# Mutating a nanobody against a bacterial copper-binding protein

An arginine stands out from the β-strands of this site, offering a positive charge on a face otherwise made largely of valine, threonine, isoleucine and tyrosine, with acidic residues nearby. The target is a copper-binding protein from Gammaproteobacteria, possibly just one domain of it, and the binder is a 112-residue nanobody. All structures and binding effects described here come from computed models of the complex, not from experiments.

Target sequence: MKKNFKIFSITLLVFLATFQAKAHHGYPQYNLGGEGMALHGKIVTYRISNPHSYMTLIVVDDAGEEEVWAIETTDTARGMRTKGFTPTTLQAGDEVTMMVAPALNGDRTAVFRSVELADGTILPASGQ

Starting nanobody: EVQLVESGGGLVQAGGSLRLSCVASGIDIEDDVMAWYRQPPGNERDWVATIADDKTVSADSVKGRFTVSRDNAKNTLYLQMNSLEPEDTATYYCWDAWDRIWGQGTLVTVSS

This is the structural model for those sequences.
Amino acid sequence: MKKNFKIFSITLLVFLATFQAKAHHGYPQYNLGGEGMALHGKIVTYRISNPHSYMTLIVVDDAGEEEVWAIETTDTARGMRTKGFTPTTLQAGDEVTMMVAPALNGDRTAVFRSVELADGTILPASGQ
Amino acid sequence: EVQLVESGGGLVQAGGSLRLSCVASGIDIEDDVMAWYRQPPGNERDWVATIADDKTVSADSVKGRFTVSRDNAKNTLYLQMNSLEPEDTATYYCWDAWDRIWGQGTLVTVSS
């Protein structure tokens, strides 16, 4: 006596071994998902440029130890201008509070989030 | 693939001078933020000096004695150390900010 068998669906295991996401716009080396950290310091270098702008800050910790932070932006020069930054918005010697997303490996490098100037102005403006 | 290789360390008497070199390969250093750090024996790694664009800044402990510079054509960062003191004894490291790469270090010993 032969029984009829119903064909079951073949479960396809798809390995995404060849999936290439174009992640060239990400910054996976930084803690971008965290709350960020505040750096209180003096501007050394401020450059609006393509493909990215950057700043350097000298920071003195509570123990009196000096350190320099290298801070990059994820924006083009046009993107920075849209956010209210001009080539003279920051100058060497300016005292600022800067919010950043720090490097995951503990190096003194970060992605720029915002800056509070000595007069209390915050850039980018709220909502940007 | 990216490497920083320091050289120029050695034994020097107090008051002497030494120039350290850091040769980069696999990157161009022209637009980078680069720095020198030092680690005294048994201590933490301390910041020494940074170059960014055409600007330099140095730690107060070395200001006026140490000068950071770079030669973009040779892809090399320099630290000129003058008026060396025994407290300057350390392993000196080169660092590149954007690649987050450290050299292996070069030892400087300043005898009293």

Numbering is sequential along each chain, without an antibody scheme. In the starting model, the nanobody's Asp31 and Asp53 pair with that arginine, target Arg47. CDR2 and the adjoining framework lie across the target's strands, while CDR3 reaches toward target Gln29 and Asp107. Every mutation is in the nanobody, and each mutant is built on the running best and compared with it.

## Trp95Thr

Trp95 in CDR3 rests against target Asp107 and Thr109 and hydrogen-bonds to the aspartate. With threonine here, predicted affinity is far lower, and the model finds no reliable binding mode. Threonine can donate a hydrogen bond, but it is probably too short to replace either the reach or the broad surface of the indole.

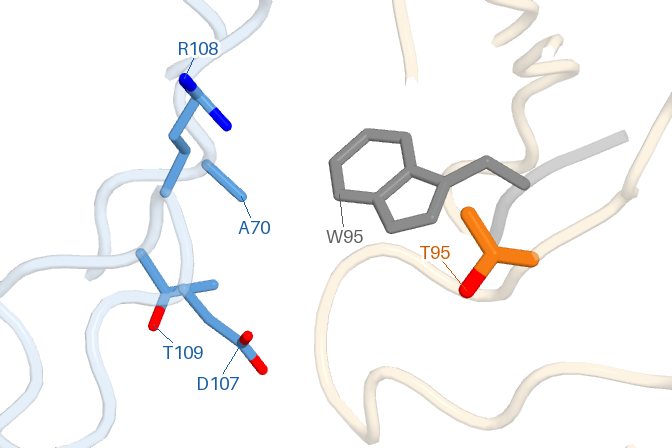
Trp95Thr beside target Ala70, Asp107, Arg108 and Thr109, with the old side chain gray, the new one orange and target residues blue. Each close-up shows one of several predicted models, with close polar atoms joined by dashes; some don't hold up in repeat predictions, and the text doesn't count them.

## Asp31Tyr/Ala59Tyr/Trp98Gly

Asp31 in CDR1 forms a salt bridge with target Arg47, Ala59 in CDR2 grazes target Glu66, and Trp98 in CDR3 covers target Tyr54, Ala70, Ile71 and Glu72. The combination is predicted to diminish binding sharply, leaving no dependable pose. Stripping away the large ring at 98 is a plausible cause, though the three effects cannot be separated.

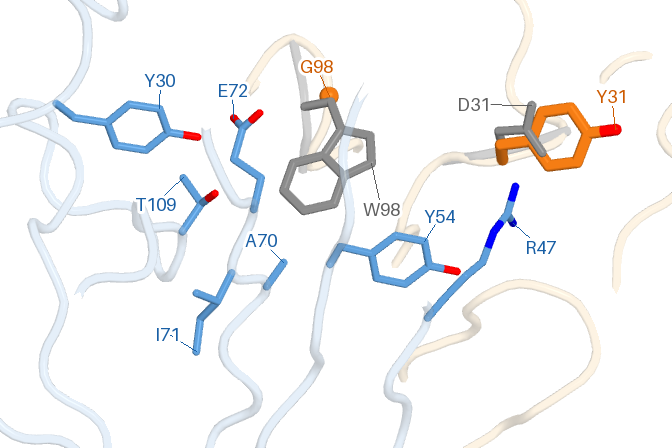
Trp98Gly and Asp31Tyr, laid onto the earlier pose, near target Arg47, Tyr54, Ala70, Ile71 and Glu72.

## Thr50Ile

Thr50 in CDR2 touches target Val68. Isoleucine gives lower predicted affinity. It keeps Val68 and adds target Thr56, but the nanobody's Asp60 loses its packing and backbone hydrogen bond with target Glu66, and Trp95 loses its bond to target Asp107. The extra bulk may shift the nanobody enough to cost more than it gains.

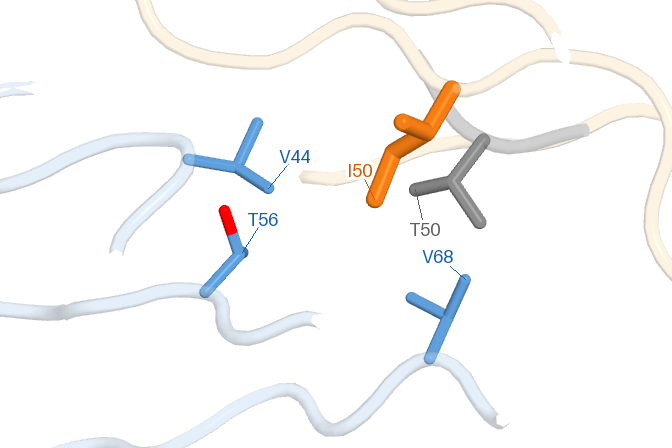
Thr50Ile with target Val44, Thr56 and Val68.

## Asp31Ile/Ala52Ser/Arg100Lys

Asp31 pairs with target Arg47, Ala52 in CDR2 meets target Thr45, and Arg100 in CDR3 lies along target Gln29, Asp107 and Thr109. Predicted affinity falls steeply, and the complex has no convincing arrangement. The mutant gives up a salt bridge, makes a small contact polar and removes a flat guanidinium group, any of which could matter.

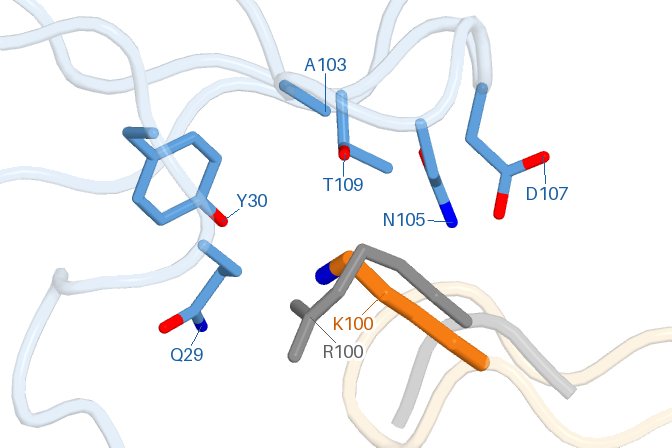
Arg100Lys near target Gln29, Tyr30, Asp107 and Thr109.

## Val33Ile

Val33 in CDR1 sits among target Tyr54, Thr56 and Ala70. Adding a single carbon is predicted to diminish binding greatly, and the nanobody no longer docks with any certainty. Since both residues are hydrophobic and β-branched, the likely problem is a space that valine already fills.

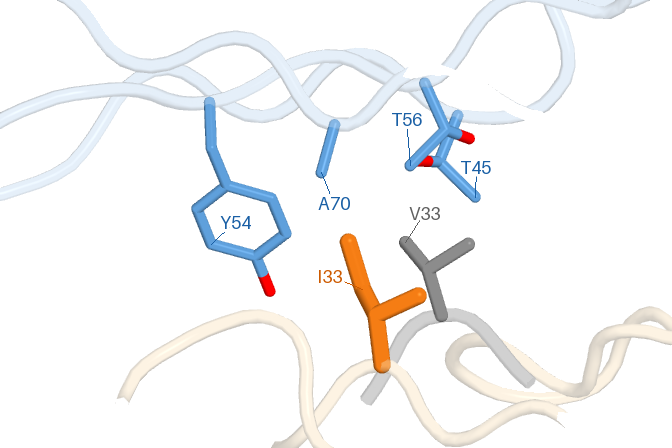
Val33Ile among target Thr45, Tyr54, Thr56 and Ala70.

## Arg100Glu

This mutation reverses the charge of Arg100, which contacts target Gln29, Asp107 and Thr109. Predicted affinity is much lower, with no trustworthy pose. A carboxylate placed so close to Asp107 would probably be repelled.

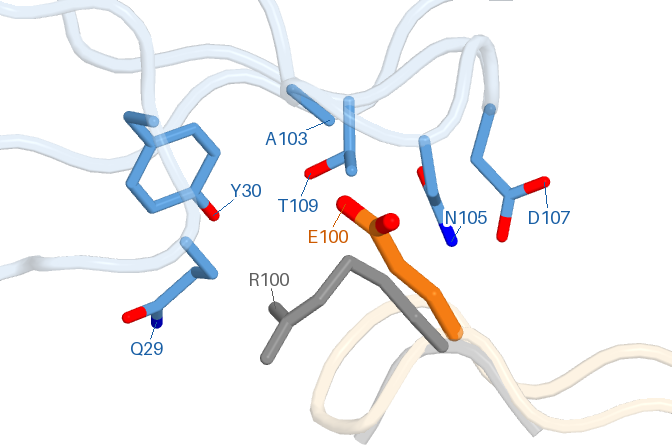
Arg100Glu, laid onto the earlier pose, near target Gln29, Tyr30, Asp107 and Thr109.

## Ala52Pro/Asp53Asn/Arg100Tyr

Ala52 touches target Thr45, and Arg100 reaches target Gln29, Asp107 and Thr109. Asp53 in CDR2 lies against target Arg47, forms a salt bridge with it, and shares a backbone hydrogen bond with target Tyr54. The mutant is predicted to diminish binding severely and cannot be placed reliably. Proline may distort CDR2 just as asparagine removes its charge pairing, and tyrosine's own effect remains unknown.

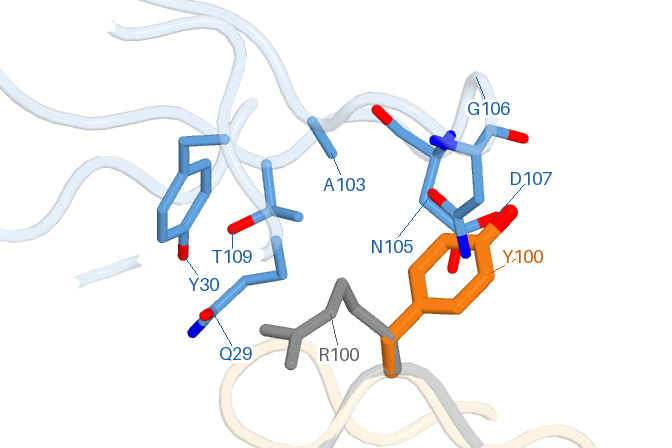
Arg100Tyr, laid onto the earlier pose, near target Gln29, Tyr30, Asn105 and Asp107.

## Asp53Leu/Lys55Arg/Arg100Ser

Asp53 engages target Arg47 and Tyr54, Lys55 in CDR2 brushes target Val44 and Thr45, and Arg100 meets target Gln29, Asp107 and Thr109. Predicted affinity is lower, although a pose survives. Leu53 still touches Arg47 but loses the salt bridge and backbone bond, and Ser100 only skims target Asn105 and Asp107. Arg55 settles against Val44, Thr45 and target Ala92, apparently without making up for those losses.

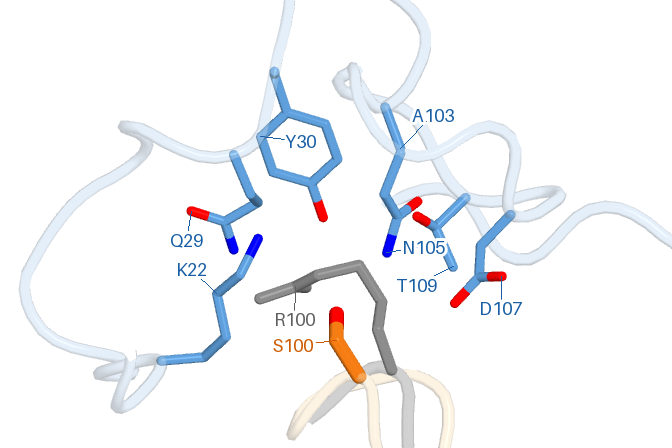
Arg100Ser near target Gln29, Asn105, Asp107 and Thr109.

## Arg100Leu

Leucine puts a purely hydrophobic side chain where Arg100 meets target Gln29, Asp107 and Thr109. It is predicted to diminish binding markedly, and no clear binding mode emerges. A branched hydrocarbon is probably a poor partner for these polar groups.

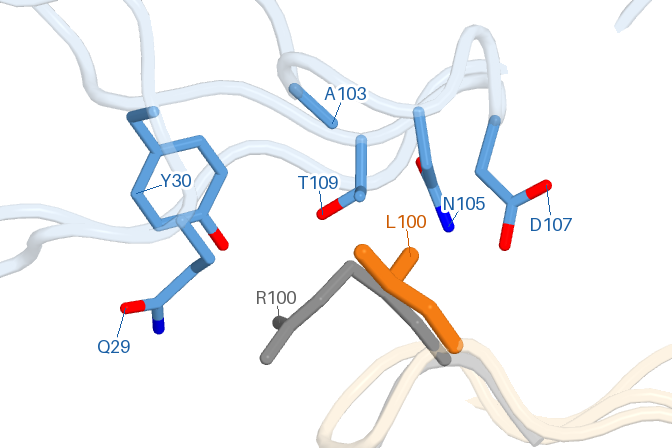
Arg100Leu, laid onto the earlier pose, near target Gln29, Tyr30, Asp107 and Thr109.

## Arg100His

Histidine offers a shorter, mostly neutral ring in place of the arginine lying along target Gln29, Asp107 and Thr109. This is predicted to boost binding, and the mutant becomes the running best. His100 keeps Gln29 and picks up target Tyr30 while leaving Asp107 and Thr109, and Trp95 no longer presses against Asp107. A full positive charge therefore seems unnecessary. Arginine and histidine both present flat, polar, nitrogen-bearing groups, and the compact ring may fit better beside Tyr30.

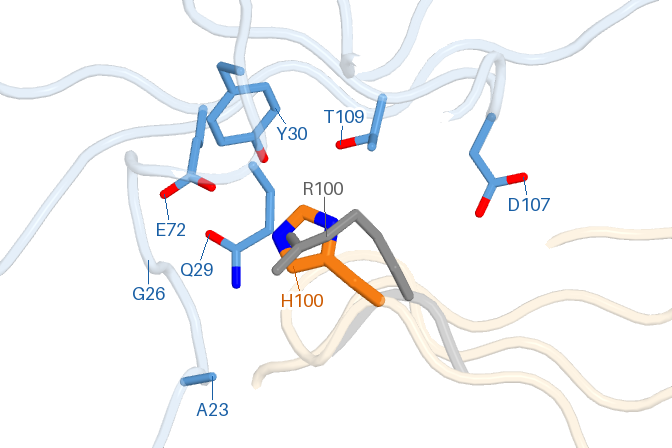
Arg100His with target Gln29, Tyr30, Asp107 and Thr109.

## Val57Phe

In the running best, which now carries His100, Val57 in CDR2 touches target Val44. Phenylalanine makes predicted affinity far lower and leaves the docking unresolved. The neighbouring target residues are hydrophobic, so the difficulty may be accommodating the ring in this version of the nanobody.

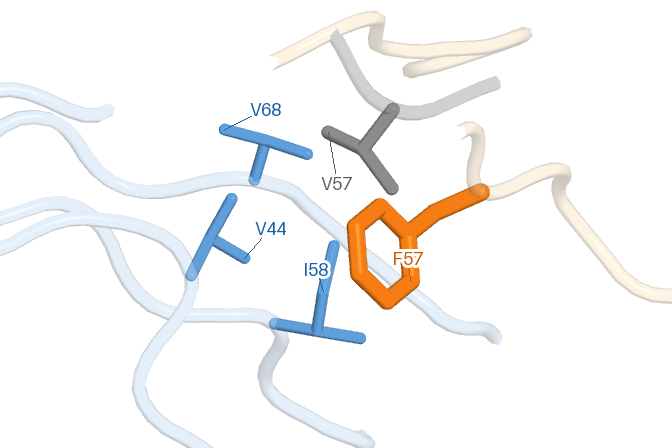
Val57Phe near target Val44, Ile58 and Val68.

## Val57Leu

Leucine is a smaller enlargement of Val57 at its contact with target Val44. It is predicted to diminish binding heavily, again without a credible pose. Hydrophobicity alone is evidently not enough, and valine's shape may suit the nanobody's present conformation.

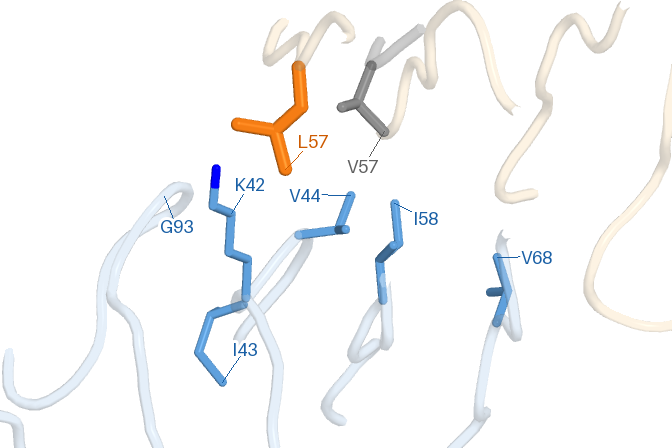
Val57Leu near target Val44, Ile58 and Val68.

## Asp53Pro

In the running best, Asp53 makes its salt bridge with target Arg47 and both backbone and side-chain hydrogen bonds with target Tyr54. With proline, predicted affinity drops a long way and the pose is uncertain. Proline removes the charge and the backbone NH and restricts the loop, which probably disrupts this group of contacts.

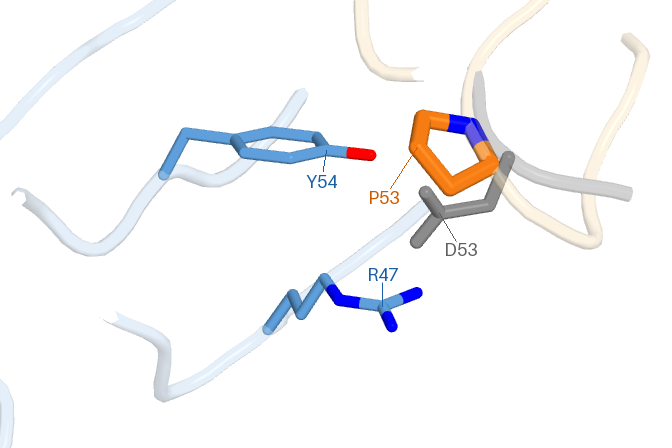
Asp53Pro, laid onto the earlier pose, beside target Arg47 and Tyr54.

## Ala52Gly/Lys55Gly/Asp99Glu

Ala52 contacts target Thr45 and Tyr54, Lys55 contacts Thr45, and Asp99 in CDR3 has no consistent partner. Together the mutations are predicted to diminish binding strongly, and the model settles on no reliable complex. The two glycines remove packing surface and could loosen CDR2, although a contribution from Glu99 cannot be excluded.

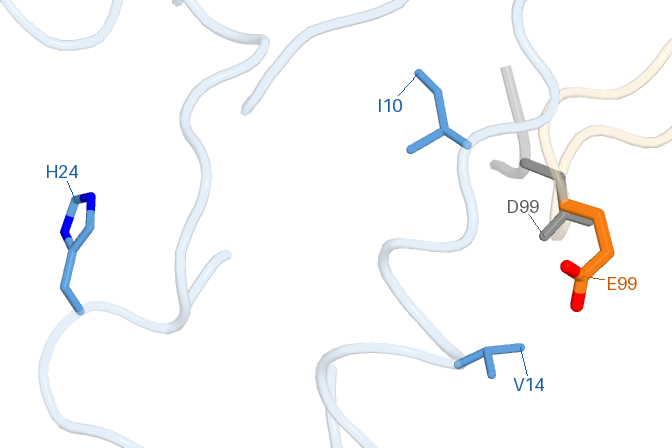
Asp99Glu with target Ile10, Val14 and His24.

## Asp53Glu

Glutamate lengthens Asp53, the partner of target Arg47 and Tyr54, while preserving its charge. Predicted affinity is essentially unchanged, so aspartate stays. Glu53 keeps its packing and salt bridge with Arg47 but drops the hydrogen bonds with Tyr54. The nanobody's Val33 also leaves Tyr54, while its Trp47 gains target Glu67. The charge pairing seems to matter more than the exact hydrogen bonds.

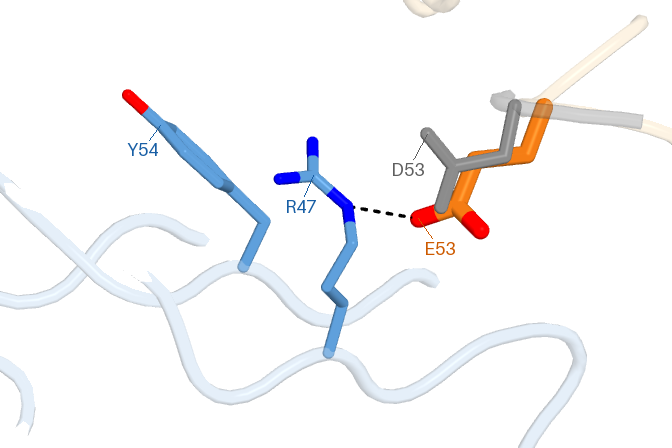
Asp53Glu beside target Arg47 and Tyr54.

## Lys55Val

Lys55 leans on target Thr45 and forms no salt bridge with the target. Valine gives higher predicted affinity and joins His100 in the running best. Val55 touches the same threonine, so the contacts do not explain the gain. A short, rigid side chain may provide that packing with less loss of flexibility.

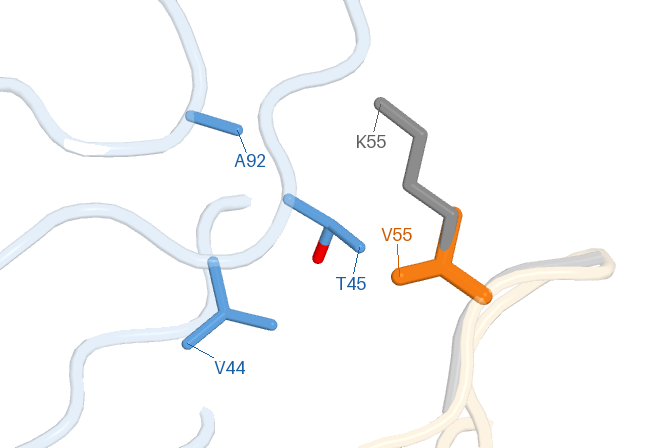
Lys55Val with target Val44, Thr45 and Ala92.

## Gly26Tyr/Ile27Leu/Trp98Tyr

Gly26 and Ile27 in CDR1 have no lasting target contacts, whereas Trp98 covers target Tyr54, Ala70, Ile71 and Glu72. Predicted affinity is far lower. The new CDR1 residues still make no steady contact. Tyr98 keeps much of the old footprint, reaches target His25 and hydrogen-bonds to the backbone of Ile71.

Elsewhere, new hydrogen bonds link Asp31 with target Arg47 and His100 with target Tyr30. However, Val33 and the Asp53 side chain lose their hold on target Tyr54, and Asp60 loses its packing with target Glu66. The smaller ring may reseat the nanobody unfavorably, or the CDR1 mutations may act indirectly.

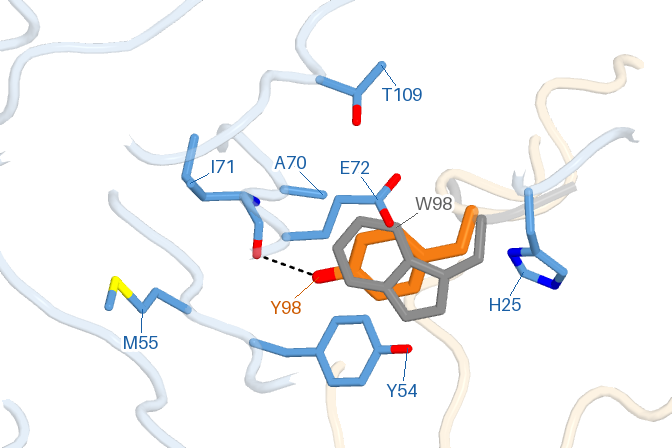
Trp98Tyr among target His25, Tyr54, Ala70, Ile71 and Glu72.

## Val57Phe with Val55 present

Val57 still touches target Val44, and phenylalanine is now tried with valine at 55. The mutation is predicted to diminish binding substantially. This time there is a pose, in which Phe57 spans target Val44, Thr56 and Val68, and His100 gains contacts with target Tyr30 and Thr109. Asp60 loses both its backbone bond and its packing with target Glu66, much as with Thr50Ile, suggesting that the ring displaces this edge of the interface.

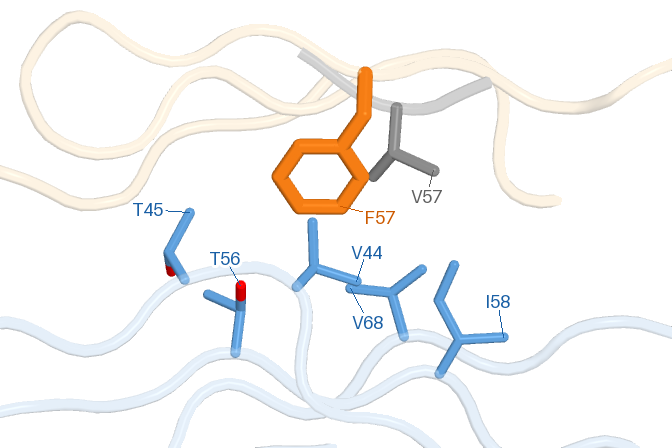
Val57Phe with target Val44, Thr56, Ile58 and Val68.

## Gly26Asn/Val57Phe/Asp99Gly

Here the replacement of Val57, next to target Val44, comes with mutations at Gly26 and Asp99, neither of which steadily touches the target. The combination is predicted to boost binding and becomes the running best. Phe57 now lies on target Val44, Ile58 and Val68, and Asp60 keeps its backbone bond with target Glu66. The nanobody's Trp47 gives up Ile58, Thr50 gives up Val68, and Asp53 loses its side-chain bond to target Tyr54.

Asn26 and Gly99 make no steady contacts themselves. Since phenylalanine alone fares so poorly, one or both presumably help indirectly, perhaps by changing loop conformation or removing a negative charge. Their shares cannot be separated.

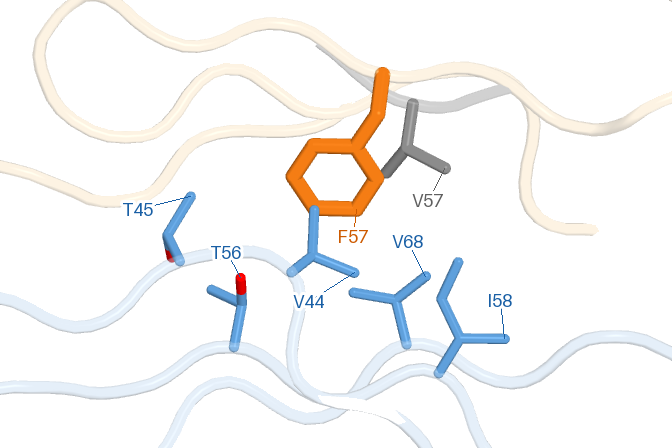
Val57Phe, within the triple mutant, with target Val44, Thr56, Ile58 and Val68.

## The resulting nanobody

The overall best carries Gly26Asn/Lys55Val/Val57Phe/Asp99Gly/Arg100His. Its predicted affinity is far higher than that of the starting design, and its interface is modelled with confidence.

Final nanobody: EVQLVESGGGLVQAGGSLRLSCVASNIDIEDDVMAWYRQPPGNERDWVATIADDVTFSADSVKGRFTVSRDNAKNTLYLQMNSLEPEDTATYYCWDAWGHIWGQGTLVTVSS

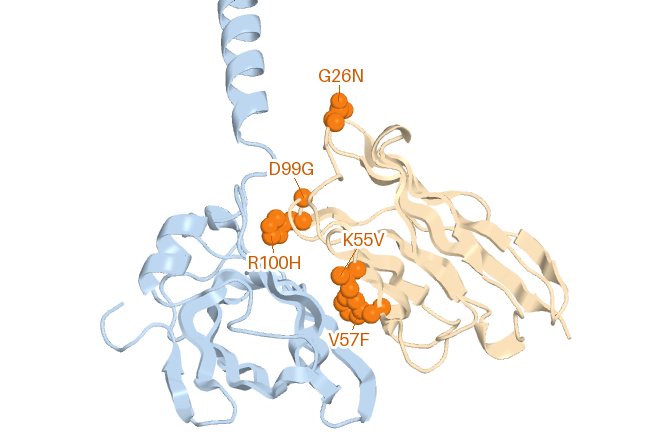
The final complex, with the target pale blue, the nanobody pale orange and side chains that differ from the start shown as orange spheres.

## What this target wants from a binder

The predictions favor a closely fitted hydrophobic and aromatic core. Keep the binder's Val33 against target Tyr54, Thr56 and Ala70, and Trp95 against target Ala70, Thr109 and Asp107, where Trp102 also hydrogen-bonds. Trp98 over target Tyr54 and Ala70 to Glu72 looks worth keeping too, though it is mutated only in combinations.

Around that core, the models favor an acidic residue at binder position 53, either aspartate or glutamate, facing target Arg47. They prefer valine to lysine at 55, against target Thr45, and a compact, polar histidine ring at 100, beside target Gln29 and Tyr30. Phenylalanine at 57 can cover the target's Val44, Ile58 and Val68 patch, but is favored only in the company of Asn26 and Gly99.

The predictions argue against threonine at 95, proline at 53, glutamate or leucine at 100, and extra bulk at 33, at 50 or, on its own, at 57. Added contacts can come with lower predicted affinity, so check what a larger side chain displaces, especially the backbone hydrogen bond between the binder's Asp60 and target Glu66.